# Design review of a minibinder against an HD domain-containing protein

The target was an HD domain-containing protein from Sharpea.

Target sequence: MQKARVAFKDYVGHYDVHVDEIRLKIVHTYEVIKLTDYICDKRHIKGDDKALGELIALLHDIGRFEQFVRYGSYIDYQTIDHAQLGSDILFKDGLIRSFVEDDQYDDIIRHAIEQH

Starting binder: DDDDDDDDDDDDAAEFLQSEDFFLLIALFLYLDRAFMRFLDRNRNGERDGEGGAREYRKFMSSEAFLAEVERFLDRLDDLLASQ

Backbone model:
Amino acid sequence: MQKARVAFKDYVGHYDVHVDEIRLKIVHTYEVIKLTDYICDKRHIKGDDKALGELIALLHDIGRFEQFVRYGSYIDYQTIDHAQLGSDILFKDGLIRSFVEDDQYDDIIRHAIEQH
Amino acid sequence: DDDDDDDDDDDDAAEFLQSEDFFLLIALFLYLDRAFMRFLDRNRNGERDGEGGAREYRKFMSSEAFLAEVERFLDRLDDLLASQ
Repeated sequence: MQKARVAFKDYVGHYDVHVDEIRLKIVHTYEVIKLTDYICDKRHIKGDDKALGELIALLHDIGRFEQFVRYGSYIDYQTIDHAQLGSDILFKDGLIRSFVEDDQYDDIIRHAIEQH
Repeated sequence: DDDDDDDDDDDDAAEFLQSEDFFLLIALFLYLDRAFMRFLDRNRNGERDGEGGAREYRKFMSSEAFLAEVERFLDRLDDLLASQ
């Protein structure tokens, strides 16, 4: 998780983090991770399932930053499917390896990113 | 207890993808995306700058009322899944 958080910070740092929509989405990502941790503990989701859930929480909106830069909006039907864009960034472009070295869970992560 | 499961990691991944835990996590992310979009839309009309907006969003997301709302949502989903 520490490597993944560093990679996330590095990735979003390529965008203008002073733009409110970018800044708020970054804050949202960290708040979602906190909520995921809280909910996992409450529901007794442990071990690899919890770690995977938190990693997916970190990555679930990764396509939002490029979506907003390209189109100036987060509205999918007016722009692009941000879930598919995030999947392409992580797996077509290969950015996923900067977040996690082991490819054991790539299919699970891709599916989760695409389904949200 | 099936010893063949140790040789097939794809079965473990497929099992998690069909699990209620996975479904609940995806539902959580969808719910929180909607909460974010509502917050963003409200603040666009109210015109708040960066640190003020971020501070209010953190307060909203960590509030006891919102946490209870999220837990109720997930409990209802869990009940629906159990009733199928």

All structures and binding outcomes here were computed, and none was measured.

## Trial 1: Phe39Tyr/Glu51Asp/Arg58His/Phe66Tyr

In the starting template, Arg58 lay against target Val27 and Glu31, while Phe39, Glu51 and Phe66 only grazed target Leu24, Arg23 and Leu35, respectively. Once all four substitutions were in the sequence, predicted affinity was far lower, and the template stayed as it was.

His58 hydrogen-bonded to target Glu31 but lost Val27, Asp51 made a backbone hydrogen bond to target Arg23, and neither new tyrosine kept a steady contact. Reduced nonpolar contact may have contributed, though it hardly explained so large a drop.

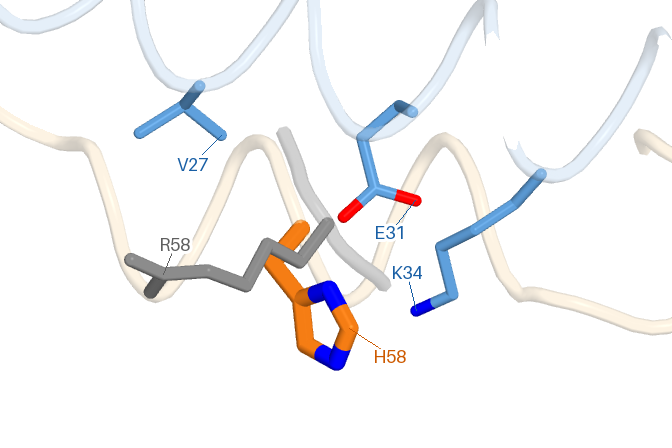
Arg58His is shown with the old side chain in gray, the new one in orange, and target Val27, Glu31 and Lys34 in blue. Throughout, dashed lines are the polar contacts of just the one model drawn; the text goes by what most predictions agree on, which may be fewer bonds.

## Trial 2: Gly53Leu/Leu67Arg

Binder Gly53, in helix 3, scarcely reached target Leu24, and Leu67, in helix 4, rested on target Leu35 and Tyr38. The predicted affinity conferred by Gly53Leu/Leu67Arg exceeded that of the template, and both were carried forward.

Leu53 packed against target Leu24, as binder Phe39 and Tyr57 now did too, while Arg67 kept both of its predecessor's partners. A hydrophobic cluster around target Leu24 was the likely benefit, although neither substitution was tested alone.

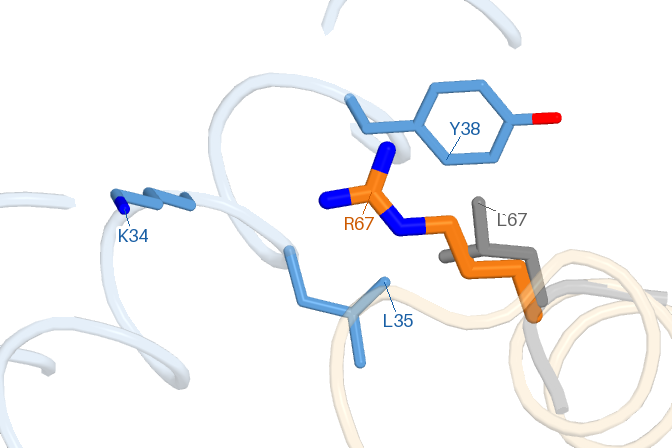
Leu67Arg is shown beside target Lys34, Leu35 and Tyr38.

## Trial 3: Leu17Gln/Ile26Leu/Gly50Thr/Arg58Gln

Binder Leu17 touched target His111, Ile26 touched target Ala112, and Arg58 met target Val27 and Glu31. Gly50, in helix 3, made a backbone hydrogen bond to target Arg23. Under these substitutions, the binder's modelled affinity moved upward, and all four entered the template.

Thr50 hydrogen-bonded to target Asp20 and the His18 backbone, and packed against Asp20 and Arg23. Binder Glu51 also gained a salt bridge to that arginine. Gln17 shifted to target Ile108, Leu26 kept target Ala112, and Gln58 kept target Glu31. The polar network around the threonine plausibly helped, but its share could not be separated.

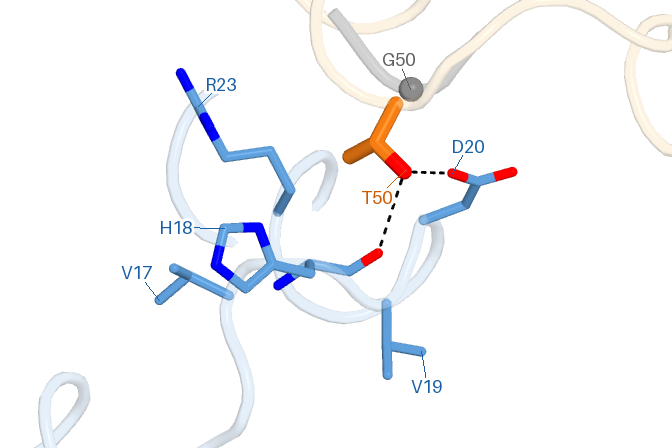
Gly50Thr is shown with target Val17, His18, Val19, Asp20 and Arg23.

## Trial 4: Ala13Leu/Leu26Gly/Phe36Ser/Asp78Asn

In binder helix 2, Phe36 sat among target Leu24, Lys25, His28 and Tyr74, and Leu26 covered target Ala112. Elsewhere, Ala13 touched target Tyr105 and Asp78 paired with target Arg43. The binder was modified at all four positions, and its predicted affinity fell.

Ser36 hydrogen-bonded to target Lys25 but lost Leu24 and Tyr74, and Gly26 held no steady contact. Asn78 reduced a salt bridge to a hydrogen bond, while Leu13 kept the same partner. Lost packing, lost charge pairing and glycine's poor helix propensity could each have contributed.

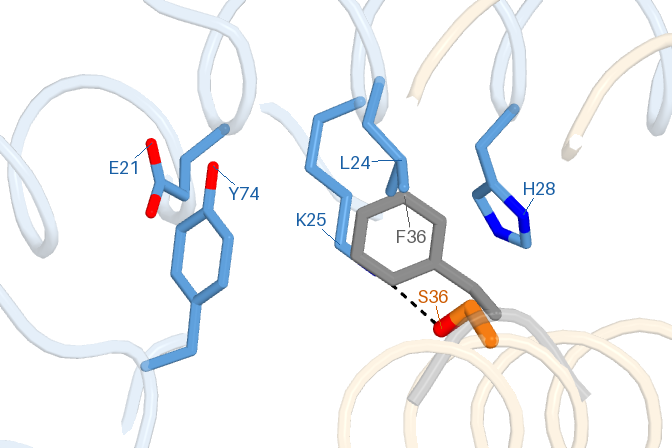
Phe36Ser is shown among target Glu21, Leu24, Lys25, His28 and Tyr74.

## Trial 5: Phe36Glu/Gly46Ser/Tyr57Phe/Glu71Asp

Binder Phe36 and Tyr57 both lay against target Leu24 and His28, with Tyr57 hydrogen-bonding to the histidine. Glu71 hydrogen-bonded to target Tyr38, and loop residue Gly46 had no steady partner. With the substitutions in place, predicted affinity was about unchanged, and the template was retained.

Glu36 formed a salt bridge with target Lys25 and a hydrogen bond to His28, though it approached the like charge of target Asp61. Phe57 kept its packing without the hydrogen bond, and Asp71 added a salt bridge to target Lys42. The new polar contacts may have offset the losses.

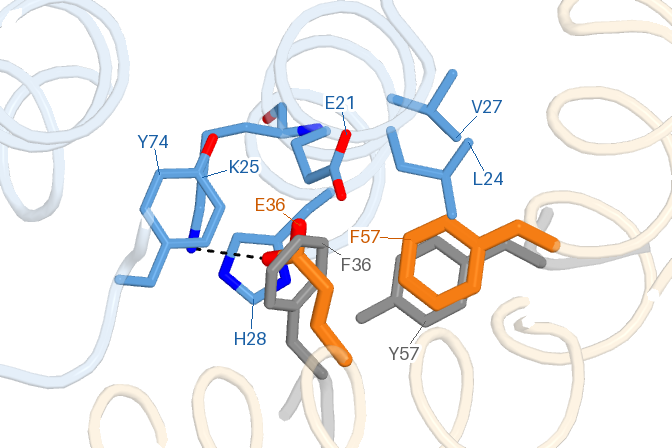
Phe36Glu and Tyr57Phe are shown near target Leu24, Lys25, Val27, His28 and Tyr74.

## Trial 6: Phe29Tyr/Tyr57Thr

Binder Phe29, in helix 2, nestled against target Val32, Ile56 and Ala57, while Tyr57 spanned target Leu24, Val27 and His28. The affinity computed for Phe29Tyr/Tyr57Thr trailed that of the template.

Tyr29 kept its neighbours, reached target His60 and hydrogen-bonded to the backbone of target Gly53. Thr57 retained only target Val27, and binder Phe39 lost target Leu24. Removing the ring at position 57 probably loosened that cluster, though placing a hydroxyl in the largely nonpolar site at 29 may also have been costly.

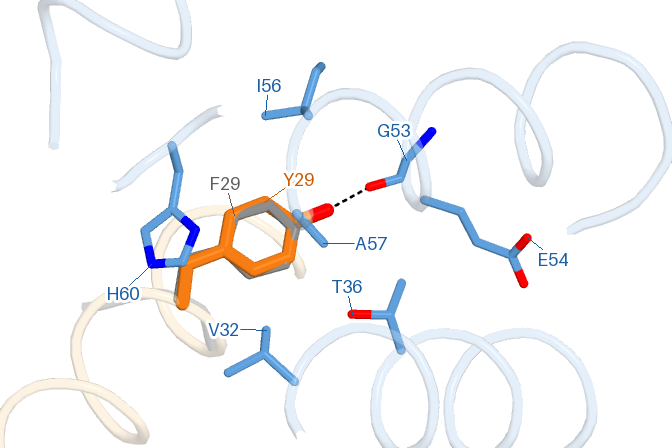
Phe29Tyr is shown with target Val32, Gly53, Ile56, Ala57 and His60.

## Trial 7: Asp8Glu/Asp21Asn/Phe29Leu/Leu32Gly

Binder Leu32 lay on target Val32 and Leu35, one helical turn from Phe29 in its nonpolar site. Asp21 touched target Ile45, and Asp8 had no steady contact. Under these four substitutions, predicted affinity moved downward.

Leu29 lost target Val32 and Ile56, lying instead against Ala57, His60 and His116, and Gly32 merely brushed target His28. Contacts at binder positions 8 and 21 were unchanged. Thinning the hydrophobic face of helix 2 seemed the likeliest cause.

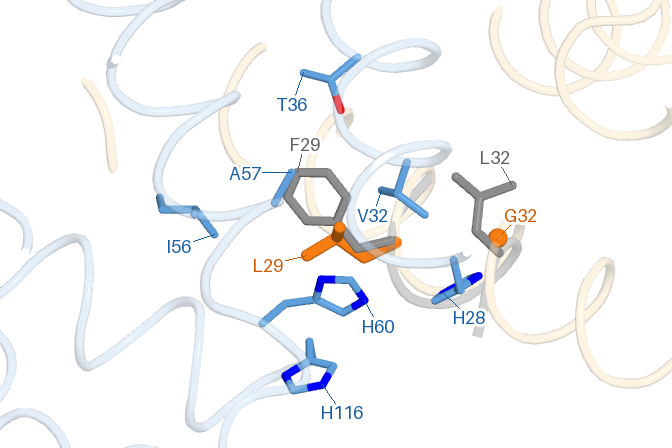
Phe29Leu and Leu32Gly are shown near target His28, Val32, Ile56, Ala57, His60 and His116.

## Trial 8: Asp21Ala/Leu32Gln/Val70Thr/Asp78Glu

Binder Asp21 touched target Ile45, Leu32 covered target Val32 and Leu35, and Asp78 paired with target Arg43. Val70 had no steady partner. The binder took all four substitutions, and its expected affinity fell.

The new residues kept those contacts, and Thr70 skimmed target Leu35, so the contacts offered little explanation. One possibility was that Gln32 buried a polar amide against hydrocarbon side chains that could not replace its hydrogen bonds to water.

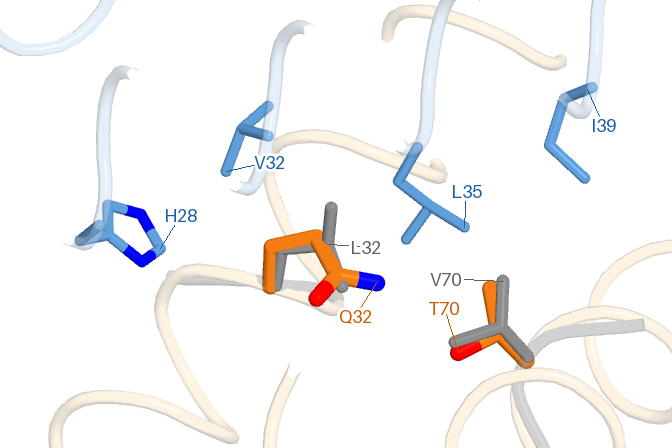
Leu32Gln and Val70Thr are shown with target His28, Val32, Leu35 and Ile39.

## Trial 9: Asp7Pro/Leu24Ile/Glu71Asp/Leu74His

In binder helix 4, Glu71 engaged target Tyr38 and Leu74 rested on target Ile39. The binder's Leu24 grazed target Arg43, while Asp7 made no steady contact. Once these substitutions were in the sequence, predicted affinity was higher, and this design became the template.

His74 kept target Ile39, extended to Lys42 and Arg43, and hydrogen-bonded to the arginine. Asp71 held target Tyr38 and added a salt bridge to Lys42, Ile24 packed against target Arg43, and Pro7 remained unengaged. Fuller contact with this basic patch probably helped, though Glu71Asp had also appeared in trial 5 without a net gain.

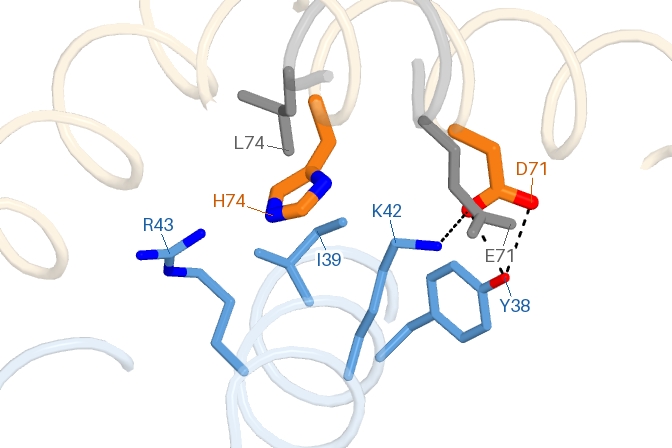
Glu71Asp and Leu74His are shown beside target Tyr38, Ile39, Lys42 and Arg43.

## Trial 10: Ala13Leu/Leu30Phe/Phe36Met/Arg67Lys

Binder Phe36 contacted target Leu24, Lys25, His28 and Tyr74, and Arg67 lay across target Leu35 and Tyr38. Ala13 met target Tyr105, and Leu30 brushed target His116. The predicted affinity conferred by this set fell short of the template's.

Met36 no longer reached target Tyr74, Lys67 lost target Leu35, and binder Thr50 lost its hydrogen bond to target His18. Leu13 and Phe30 added bulk without new partners. Several small losses may have added up.

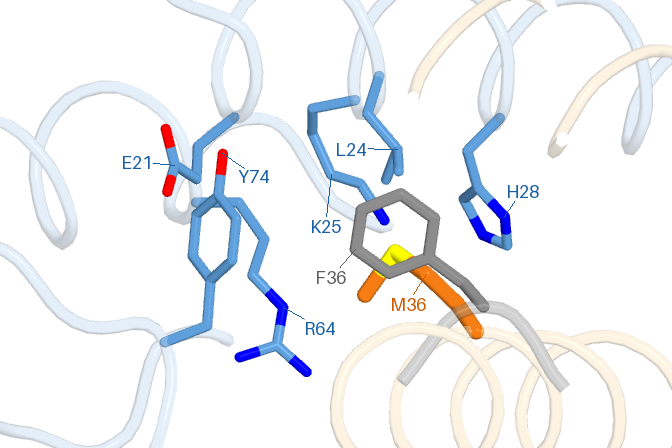
Phe36Met is shown among target Leu24, Lys25, His28, Arg64 and Tyr74.

## Trial 11: Leu28Tyr/Phe29Ile/Arg48Glu/Tyr57Trp

Binder Leu28 touched target Ile39, and Phe29 filled the site lined by target Val32, Thr36, Ile56, Ala57 and His60. Tyr57 covered target Leu24, Val27 and His28, while loop residue Arg48 had no steady partner. Under these substitutions, modelled affinity moved sharply downward.

The binder could not be placed reliably on the target, so no contacts could explain the result. Enlarging two packed residues while replacing the ring at 29 with a branched side chain may have spoiled the fit.

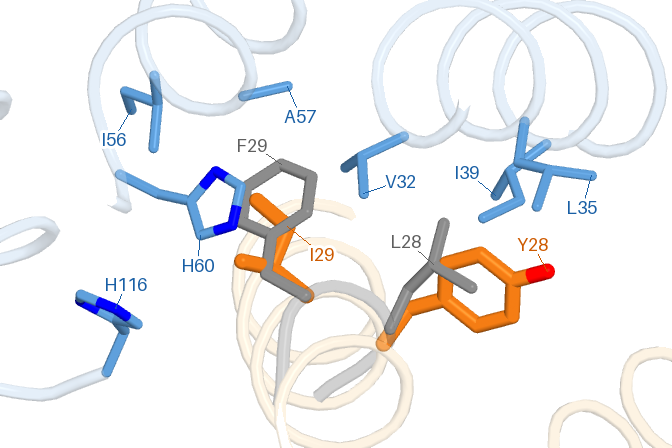
Phe29Ile and Leu28Tyr are shown with target Val32, Leu35, Ile39, Ile56, Ala57 and His60.

## Trial 12: Leu32Phe/Met61Phe

Binder Leu32 lay on target Val32 and Leu35, and Met61, in helix 3, touched target Glu31. Both became phenylalanine, and the binder's predicted affinity fell.

Phe32 kept the same partners and Phe61 added target His28 and Leu35. However, binder Phe29, Gln58 and Val70 lost target His60, Glu31 and Leu35, respectively. Two rigid rings in the same area may have crowded their neighbours.

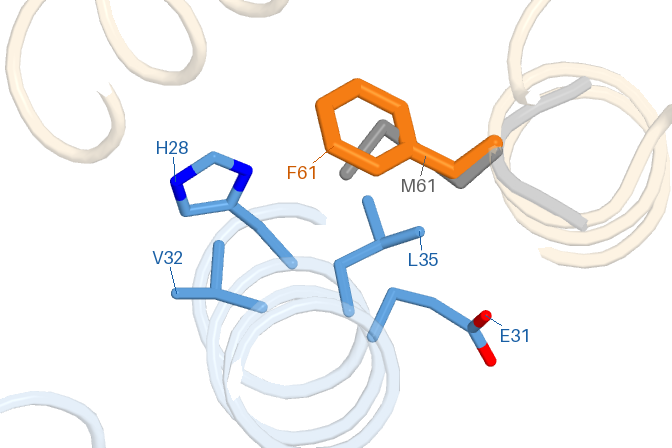
Met61Phe is shown beside target His28, Glu31, Val32 and Leu35.

## Trial 13: Asp12Glu/Asp33Leu

Binder Asp33, in helix 2, formed salt bridges with target Lys25 and Arg64 despite lying near target Asp61. Asp12 only skimmed target Asp49. Once Asp12Glu/Asp33Leu was in the sequence, computed affinity was lower.

Leu33 made only glancing contacts, and Glu12 had no steady partner. Losing the salt bridges probably cost more than was gained by relieving the repulsion, since leucine offered little to so charged a site.

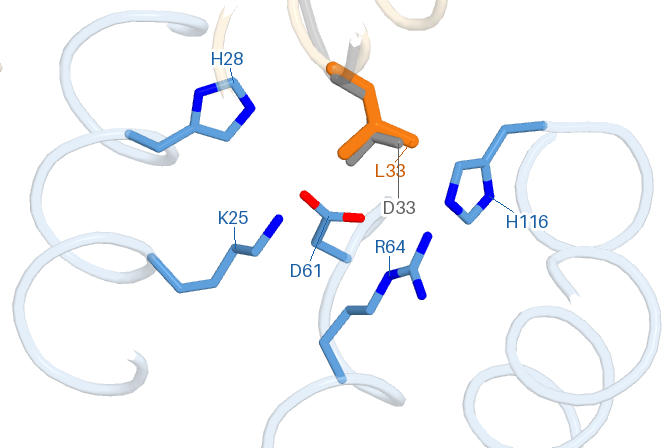
Asp33Leu is shown among target Lys25, His28, Asp61, Arg64 and His116.

## Trial 14: Glu20Arg/Glu51Arg/Gln58Glu/Asp75Ser

Binder Glu51 and Asp75 formed salt bridges with target Arg23 and Lys42, respectively. Gln58 lay against target Val27 and Glu31, and Glu20 grazed target Arg43. The affinity predicted for this set trailed that of the template.

Both salt bridges disappeared, Arg20 and Arg51 each brushed a target arginine, and Glu58 brought a negative charge near target Glu31. Poorer charge complementarity was the likely cause.

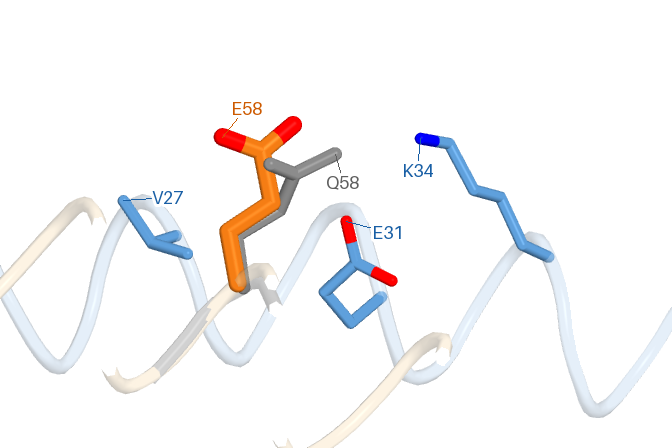
Gln58Glu is shown with target Val27, Glu31 and Lys34.

## Trial 15: Ile24Asp/Asp33Gln/Asp71Gly/His74Gln

Binder Asp33 bridged target Lys25 and Arg64, while Ile24, Asp71 and His74 together covered target Tyr38, Ile39, Lys42 and Arg43. Under these substitutions, the binder's predicted affinity dropped steeply.

Gln33 kept only a hydrogen bond to target Lys25, Gly71 lost all steady contact, and Gln74 retained only target Ile39. Asp24 gained a salt bridge to target Arg43, which apparently could not make up for weakening two polar sites at once.

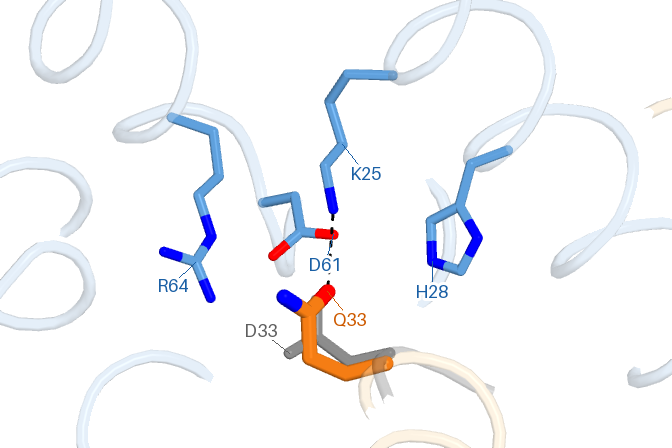
Asp33Gln is shown near target Lys25, His28, Asp61 and Arg64.

## Trial 16: Asp10Ala/Phe22Tyr

Binder Phe22, in helix 2, rested on target Ile56 and Ile108, and loop residue Asp10 had no steady contact. The binder was modified by Asp10Ala/Phe22Tyr, and its predicted affinity held roughly steady, so the template was kept.

Tyr22 kept target Ile108 and exchanged Ile56 for His111 and Ala112, hydrogen-bonding to the histidine and the alanine's backbone. Ala10 grazed target Gln104. The new bonds may simply have balanced the lost packing and the cost of desolvating a hydroxyl.

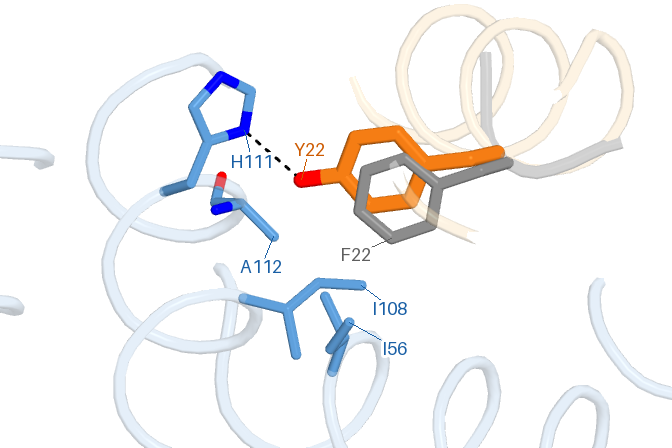
Phe22Tyr is shown with target Ile56, Ile108, His111 and Ala112.

## The final design and what the target wants

The best design came from trial 9 and combined the substitutions of trials 2, 3 and 9. Its predicted affinity was far above that of the starting binder.

Final binder: DDDDDDPDDDDDAAEFQQSEDFFILLALFLYLDRAFMRFLDRNRNGERDTEGLAREYQKFMSSEAFRAEVDRFHDRLDDLLASQ

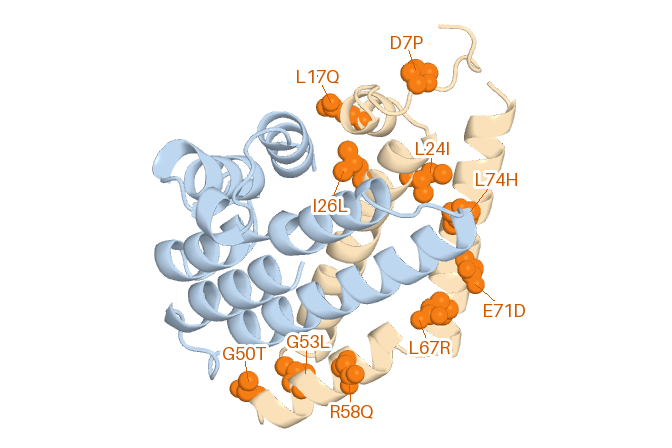
The final complex is shown with the target in pale blue, the binder in pale orange, and side chains that differ from the start as orange spheres.

Because every trial combined substitutions, preferences at single positions remained inferences. The predictions favored a closely fitted hydrophobic face on binder helix 2, with Phe29 against target Val32, Ile56 and Ala57, and Leu32 against target Val32 and Leu35. Around target Leu24, they favored binder Leu53 and a tyrosine or phenylalanine at 57. Binder position 36 suited phenylalanine, although a design with glutamate there, paired with target Lys25, fared about as well.

Around this core, the predictions favored acidic binder residues facing the target's basic ones: Asp33 at target Lys25 and Arg64, Glu51 at target Arg23, and Asp71, Asp75 and Asp78 at target Lys42 and Arg43. They also favored residues that both packed and hydrogen-bonded, such as Thr50 at target Asp20 and His74 at target Arg43. They disfavored designs that replaced binder Phe29 or Leu32, removed the charge at 33, put glycine at contacting helical positions, or traded salt bridges for like-charge pairs.